Scientist: The target is a pyridoxamine 5'-phosphate oxidase family protein from Chloroflexota: MTAGETAVSAGDRRVREALRRAMIARIATVTPGGWPLIMPLYFVVLDGHVYMNNAATSPTVKNIVAHPRALVVLQLREGEVVRVRGAARYLRDDDTRRRVVRATLPKYVLRPRALWFMLRNLRRVSMRGRYVGERPDTGMIEVTPDSYSVGPV

The starting minibinder is: MSKITATVSPDPFEPGWFNVLLERGKESGVVEAYAKSLKEAKKKVRKALKNGKIKLGSPENIDLIL

Structure prediction before any mutation:
Amino acid sequence: MTAGETAVSAGDRRVREALRRAMIARIATVTPGGWPLIMPLYFVVLDGHVYMNNAATSPTVKNIVAHPRALVVLQLREGEVVRVRGAARYLRDDDTRRRVVRATLPKYVLRPRALWFMLRNLRRVSMRGRYVGERPDTGMIEVTPDSYSVGPV
Amino acid sequence: MSKITATVSPDPFEPGWFNVLLERGKESGVVEAYAKSLKEAKKKVRKALKNGKIKLGSPENIDLIL
């Protein structure tokens, strides 16, 4: 636990706010050699689990298959984050895919704040292809949280 | 023993976030930094390297955002 970081429960207001409001999850995984790999991904939350689309061949997914633990960092406000730690697995089943796709639409398309975020980021190439997982061989990273903390970046 | 080198670049999608490529020999990792400018991000990365704050291990034990 880093300086200024405070362990909190799943019910903490700041945890719930970050999970509801954050547009980007920064998922950290570890390579077999022990190197960190952090990737910014879109995410949704379903039944307390964090889902992020990614290609089966991505380094993040390879890391999760080899070491099924992840840290998810969500910005709460300027300079302050929620850190979510948990077990990670990679899912490719149609039921989970459909649930994740259905949750993605209201979060990233239908809300005015989400629309503004997307419009601002559309000027940057490959936003859709990098974060949304539009190819047929994509699946879902699932992080099942077992601890939360709040603190500075 | 080889030293870790870092290459810092802006996150193409979000202002304030920076990608940090870490390399040592043939091994590499990617972390993030949060800063007001590229200059500030590079300063944070240099400080973290000098102070030994960037350590290998599981993501639960690494300060991955600078």
């Amino acid at each position: 636990m880093t300086a200024g970081e405070t362990a909190v429960s799943a019910g903490d207001r700041r945890v719930r706010e970050a999970l509801r409001r954050a547009m980007i999850a920064r998922i950290a995984t570890v390579t077999p050699g022990g190197w960190p790999l952090i990737m910014p991904l879109y995410f949704v939350v379903l039944d307390g689990h964090v889902y992020m689309n990614n290609a089966a061949t991505s380094p993040t997914v390879k890391n999760i298959v080899a070491h099924p633990r992840a840290l998810v960092v969500l910005q709460l406000r300027e300079g302050e984050v929620v850190r979510v730690r948990g077990a990670a697995r990679y899912l490719r089943d149609d039921d989970t895919r459909r649930r994740v796709v259905r949750a993605t639409l209201p979060k990233y398309v239908l809300r005015p704040r989400a629309l503004w975020f997307m419009l601002r980021n559309l000027r940057r190439v490959s936003m859709r292809g990098r974060y949304v997982g539009e190819r047929p061989d994509t699946g879902m990273i699932e992080v099942t949280p077992d601890s939360y903390s709040v603190g500075p970046v | 023993m080889s030293k870790i080198t870092a290459t810092v670049s802006p996150d193409p999608f979000e202002p304030g976030w920076f990608n940090v490529l870490l390399e040592r020999g043939k091994e590499s990792g990617v972390v993030e930094a949060y800063a007001k400018s590229l200059k500030e991000a590079k300063k944070k990365v240099r400080k973290a390297l000098k102070n030994g704050k960037i350590k290998l291990g599981s993501p639960e034990n690494i300060d991955l955002i600078l």

Where does it sit?

Colleague: Its third strand pairs with a target strand, through backbone hydrogen bonds from binder V30 to target P36 and I38. Binder D11 and E14 form salt bridges with target R26, while the C-terminal loop lies across the target's sheet. All structures and binding outcomes here are computed predictions, not measurements.

Scientist: What happens in the opening round, with G16K, L56P and I65L?

Colleague: The design is predicted to bind better and becomes the baseline. K16 adds a salt bridge to target E78, where glycine had no stable contact. P56 keeps target W35 but leaves G34, and L65 covers target V73 and V153 as isoleucine did. The charge pair is a plausible contributor, though no substitution is isolated.

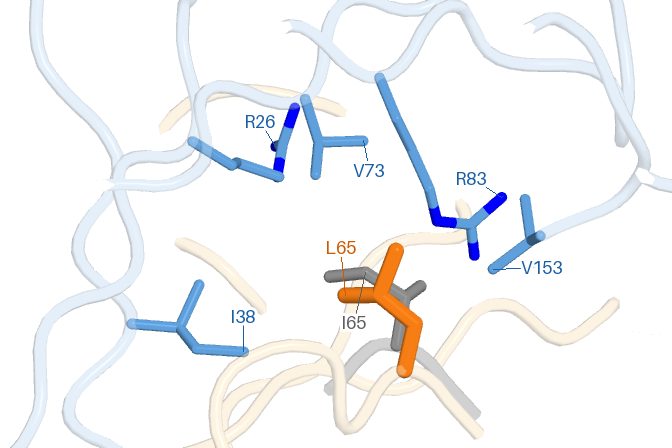
Binder I65L near target R26, I38, V73, R83 and V153, with the old side chain gray, the new one orange and target residues blue. Dashes in these pictures mark polar contacts in a single prediction; the text counts only contacts that most of the models share.

Scientist: What about Y34L and L64A?

Colleague: Predicted binding hardly changes, so the baseline stays. L34 keeps target V153 but lacks tyrosine's hydrogen bonds to target Q75 and G79, suggesting these are dispensable. Binder position 64 trades target P36 for I38.

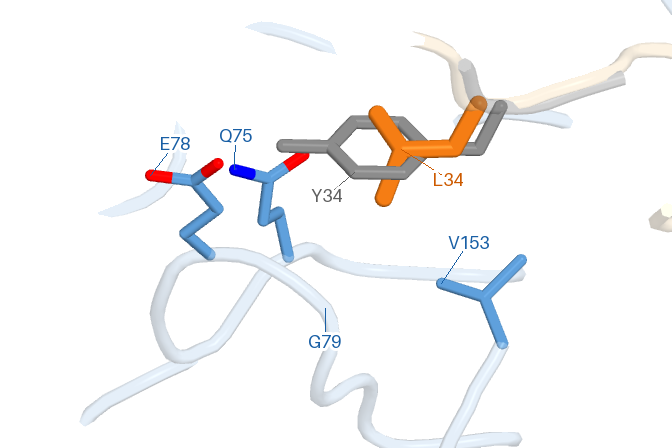
Binder Y34L beside target Q75, E78, G79 and V153.

Scientist: And V31L, L38M and N61S?

Colleague: They perform much like the baseline in silico and are not kept. L31 touches target P36 but loses valine's contact with I38. Binder position 38 remains off the interface, and S61 gives up only a glancing touch on target P36.

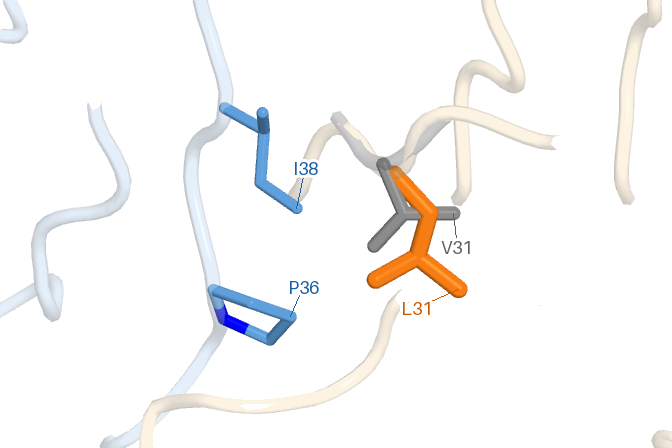
Binder V31L beside target P36 and I38.

Scientist: How do S9T, P12Q and L64V fare?

Colleague: They outperform the baseline in silico and are carried forward. Q12 makes a backbone hydrogen bond to target R124, which the baseline's proline only grazed. Position 64 moves from target P36 to A28, and binder P59 settles against target A28, T29 and V30, although binder V31 and I62 lose some packing. T9 makes no lasting contact. Better seating of either loop could explain the gain.

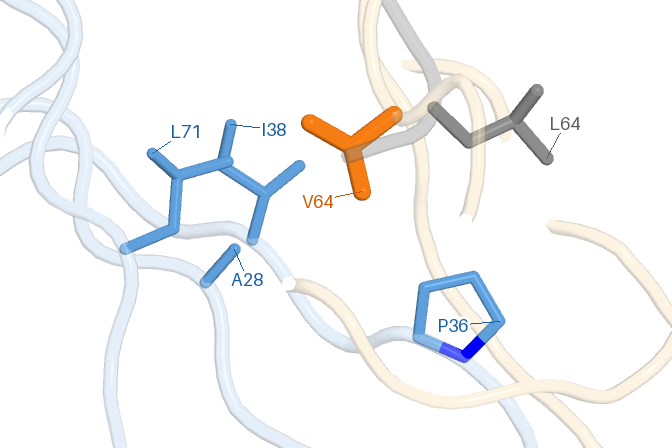
Binder L64V among target A28, P36, I38 and L71.

Scientist: What follows from D11T, E14R and P56Y?

Colleague: This variant is far less likely to bind, by the model, and is dropped. The salt bridges from binder D11 and E14 to target R26 vanish, and R14 puts a positive charge beside that arginine. Swapping attraction for repulsion probably hurts. Y56 keeps target W35, but binder I4 and F13 lose packing, so the cause may be shared.

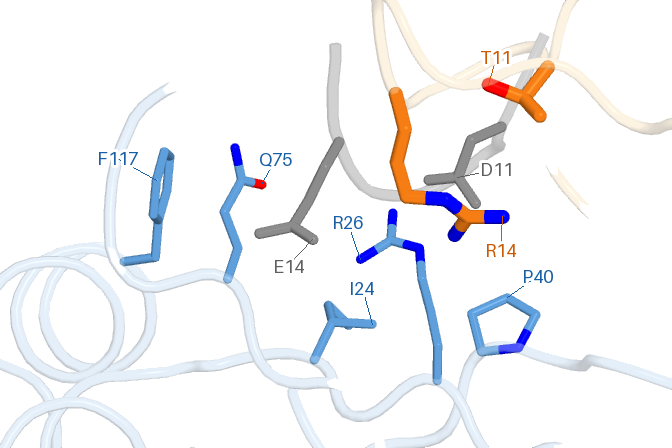
Binder E14R and D11T near target I24, R26 and P40.

Scientist: What do N19T and E32F do?

Colleague: They leave predicted binding about level, and the baseline stands. F32 replaces a salt bridge to target R26 with packing that now extends to P40, perhaps an even trade. Binder position 19 stays clear of the target.

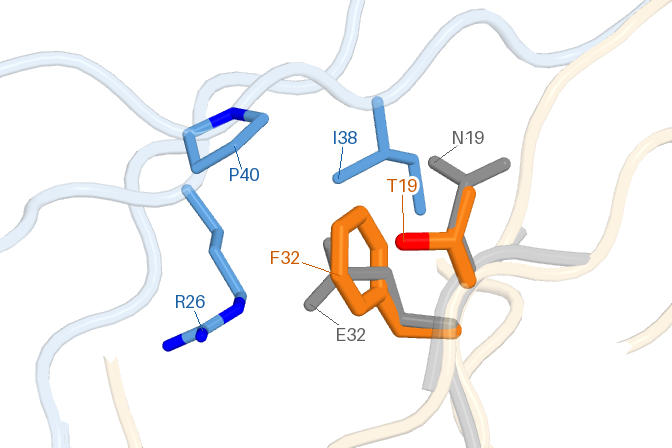
Binder E32F and N19T, with target R26, I38 and P40.

Scientist: And a round with Q12R, E27K and L66G?

Colleague: The model finds binding about equally likely, so none is adopted. R12 loses the backbone hydrogen bond to target R124. K27 still lies against target W35 without glutamate's hydrogen bond, and position 66 only brushes target V153 either way. Neither bond appears essential.

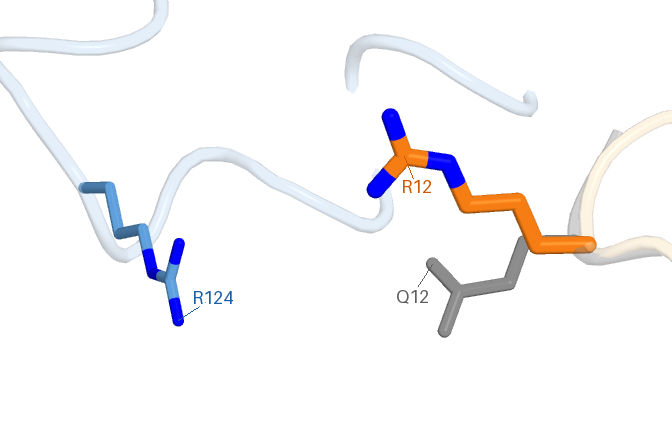
Binder Q12R near target R124.

Scientist: How about Q12D, I62V and L65A?

Colleague: That set is predicted to bind worse and is discarded. D12 adds a salt bridge to target R124, and V62 retains target P36. However, A65 no longer reaches target V73, and binder Y34 loses its hydrogen bond to target Q75. Reduced hydrophobic cover from the small alanine may outweigh the new charge pair.

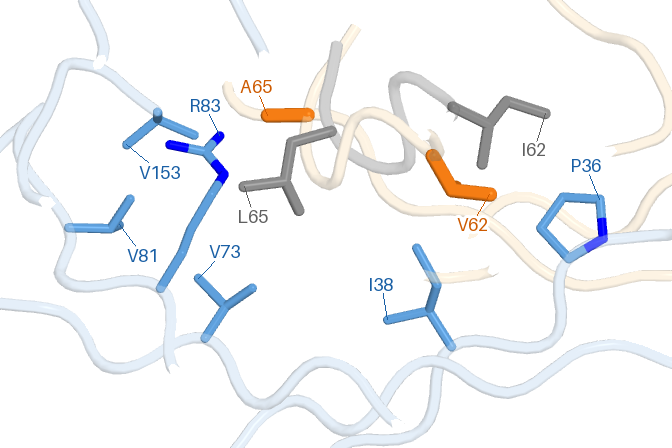
Binder L65A and I62V near target P36, V73 and V153.

Scientist: What comes of E14F, E32Y and E60Y?

Colleague: They are predicted to destabilize the complex, so the glutamates stay. F14 packs against target I24 and F117, and Y32 against target R26 and I38, but neither can form a salt bridge with R26. Y60 lets go of target R69 and R85. Aromatic packing seems a poor replacement for so much charge pairing on this arginine-rich surface.

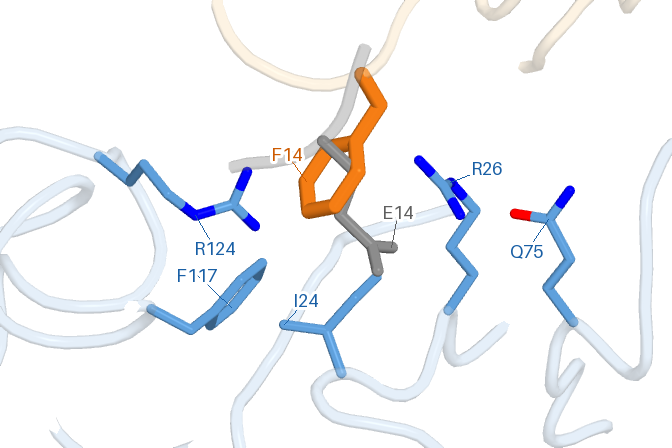
Binder E14F near target I24, R26 and F117.

Scientist: And S28T, P56F and P59F?

Colleague: Modelled stability is about the same, leaving the baseline in place. F56 lies against target W35 and P36, while F59 shifts from target A28, T29 and V30 to R69, A70 and L71. Binder E60 loses its salt bridge to target R69, possibly offsetting the new packing. Binder position 28 remains marginal.

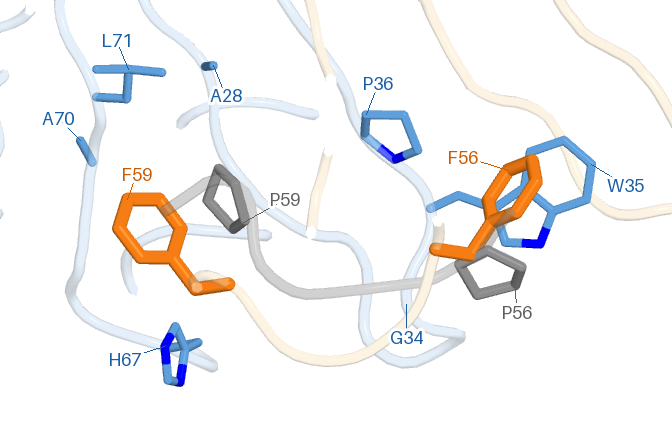
Binder P59F and P56F near target A28, W35, P36, A70 and L71.

Scientist: What is the effect of E14A and W17Y?

Colleague: Predicted binding is essentially unchanged, and neither is retained. A14 gives up target I24 and the salt bridge to R26. Y17 keeps target R26 and the Q75 hydrogen bond, but its smaller ring misses V81 and V153. Binder D11 and E32 may supply enough negative charge without E14.

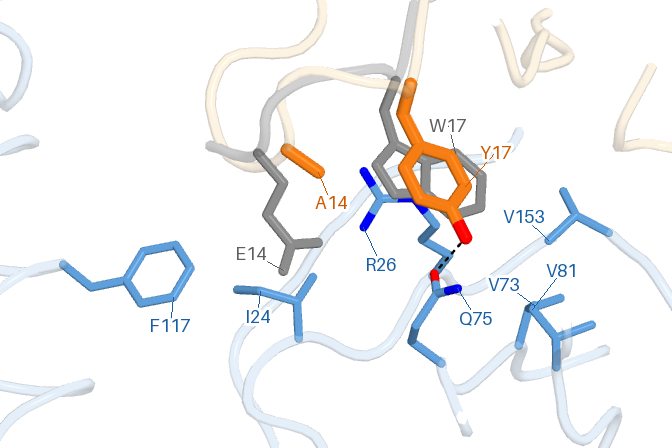
Binder W17Y and E14A near target I24, R26, Q75, V81 and V153.

Scientist: How do I4L and D63L compare?

Colleague: They roughly match the baseline in silico, so it holds. Leucine, a similar aliphatic residue, rests on target W35 as isoleucine did. L63 exchanges contact with target T2 for a faint touch on P36.

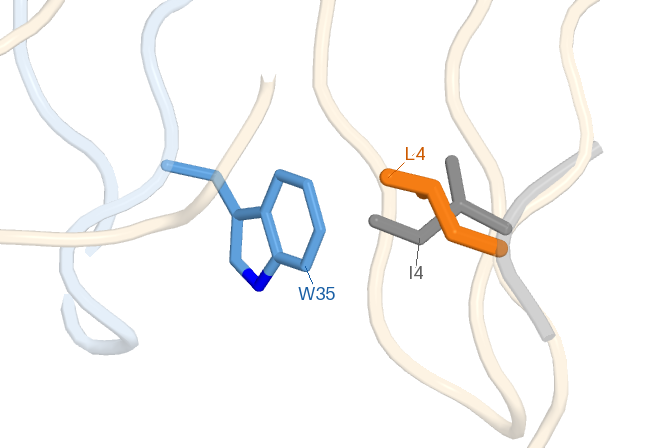
Binder I4L beside target W35.

Scientist: What about F13M, K16N and V30W?

Colleague: The design is predicted to bind far worse and is set aside. M13 keeps target I24, P40 and Y42 but loses F117, and N16 loses the salt bridge to target E78. W30 preserves the strand pairing, though its bulk might contribute to the shifted contacts of the binder's C-terminal loop. Any of these substitutions could be responsible.

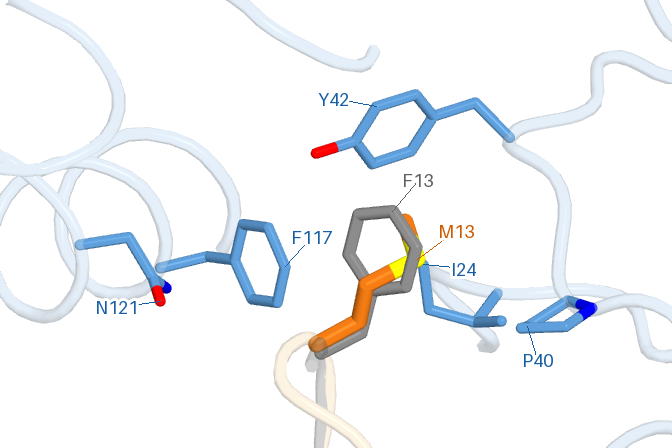
Binder F13M among target I24, P40, Y42 and F117.

Scientist: And E32A with P59S?

Colleague: Binding is about as likely as before, by the model, and the baseline is unchanged. A32 keeps target I38 without the R26 salt bridge, while S59 merely skims target V30 where proline packed more widely. Binder E60 also loses its bridge to target R69. The contacts do not explain why this costs so little.

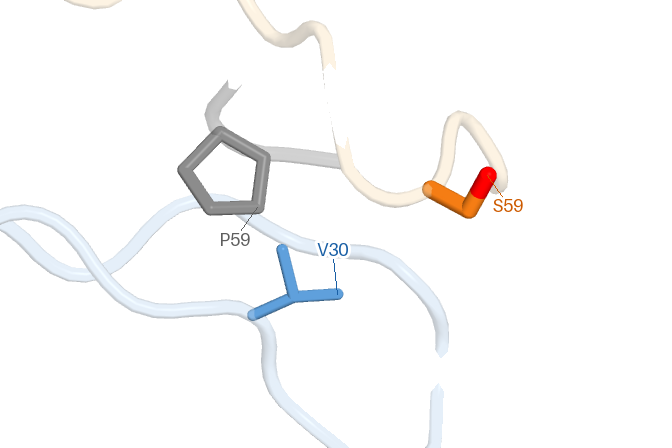
Binder P59S near target V30, with the old binder laid onto the new pose.

Scientist: What do R24Q and V31I give?

Colleague: Together they are predicted to stabilize the complex, making a new baseline. Q24 contacts target W35 and I31 contacts target P36, as their predecessors did, while binder E27 loses its hydrogen bond to W35. These contacts leave the gain unexplained. Isoleucine might fit more snugly while keeping the strand-favoring beta branch that leucine lacks.

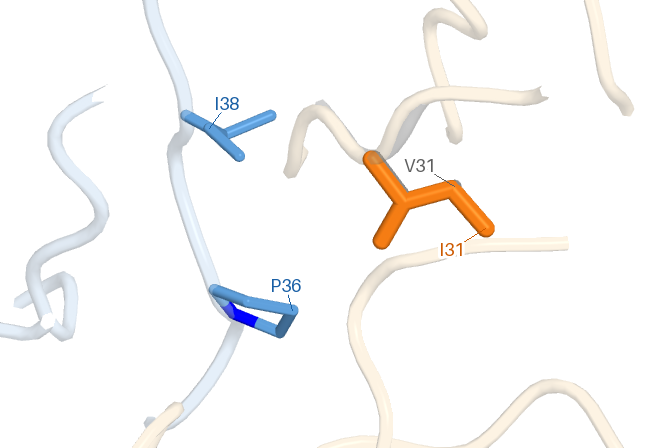
Binder V31I beside target P36 and I38.

Scientist: How do F13Y, E14S and P59Y fare?

Colleague: They underperform by a wide margin in silico and are rejected. Y13 leaves target Y42 and reaches F117 and V125. S14 offers target R26 a hydrogen bond instead of a salt bridge, and Y59 touches target V30 and H67, losing most of proline's packing. Since positions 14 and 59 tolerate some other substitutions, suspicion falls on Y13's hydroxyl in a largely nonpolar pocket, though that is unproven.

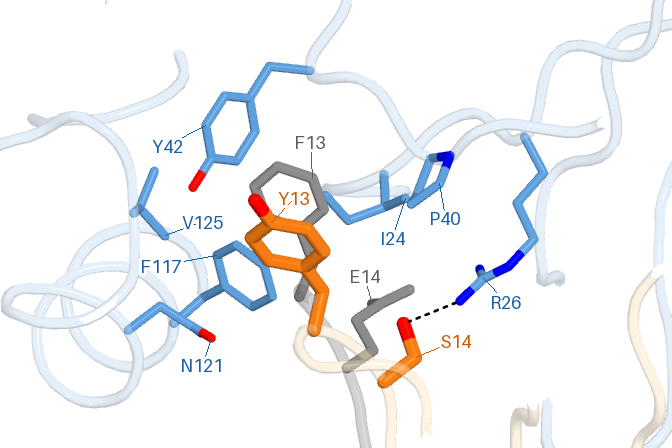
Binder F13Y and E14S near target I24, R26, P40, Y42, F117 and V125.

Scientist: Which design is best overall?

Colleague: The one carrying S9T, P12Q, G16K, R24Q, V31I, L56P, L64V and I65L. It is predicted to bind far better than the start, with a confidently modelled interface: MSKITATVTPDQFEPKWFNVLLEQGKESGVIEAYAKSLKEAKKKVRKALKNGKIKPGSPENIDVLL

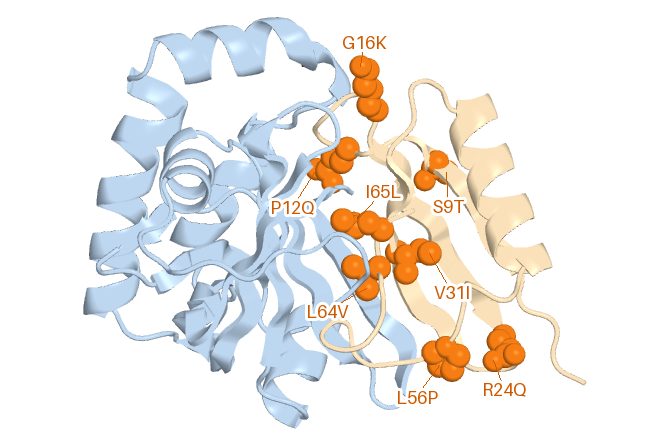
The final complex, with the target pale blue, the binder pale orange and side chains that differ from the start as orange spheres.

Scientist: What does this target want from a binder?

Colleague: The predictions favor a strand paired with target P36 and I38, carrying binder V30 and I31, with hydrophobic packing around it. That means phenylalanine at 13 against target I24, P40 and Y42, a large aliphatic residue at 65 over target V73 and V153, and binder I4, L22 and P56 around target W35.

They also favor complementary charge: acids among binder positions 11, 14 and 32 for target R26, and probably lysine at 16 for target E78. Variants lacking either E14 or E32 can hold level, but those removing several of these acids fare worse in the model. Avoid a positive charge beside target R26, and be wary of replacing binder F13, enlarging V30 or shrinking L65, remembering that each warning rests on combined substitutions.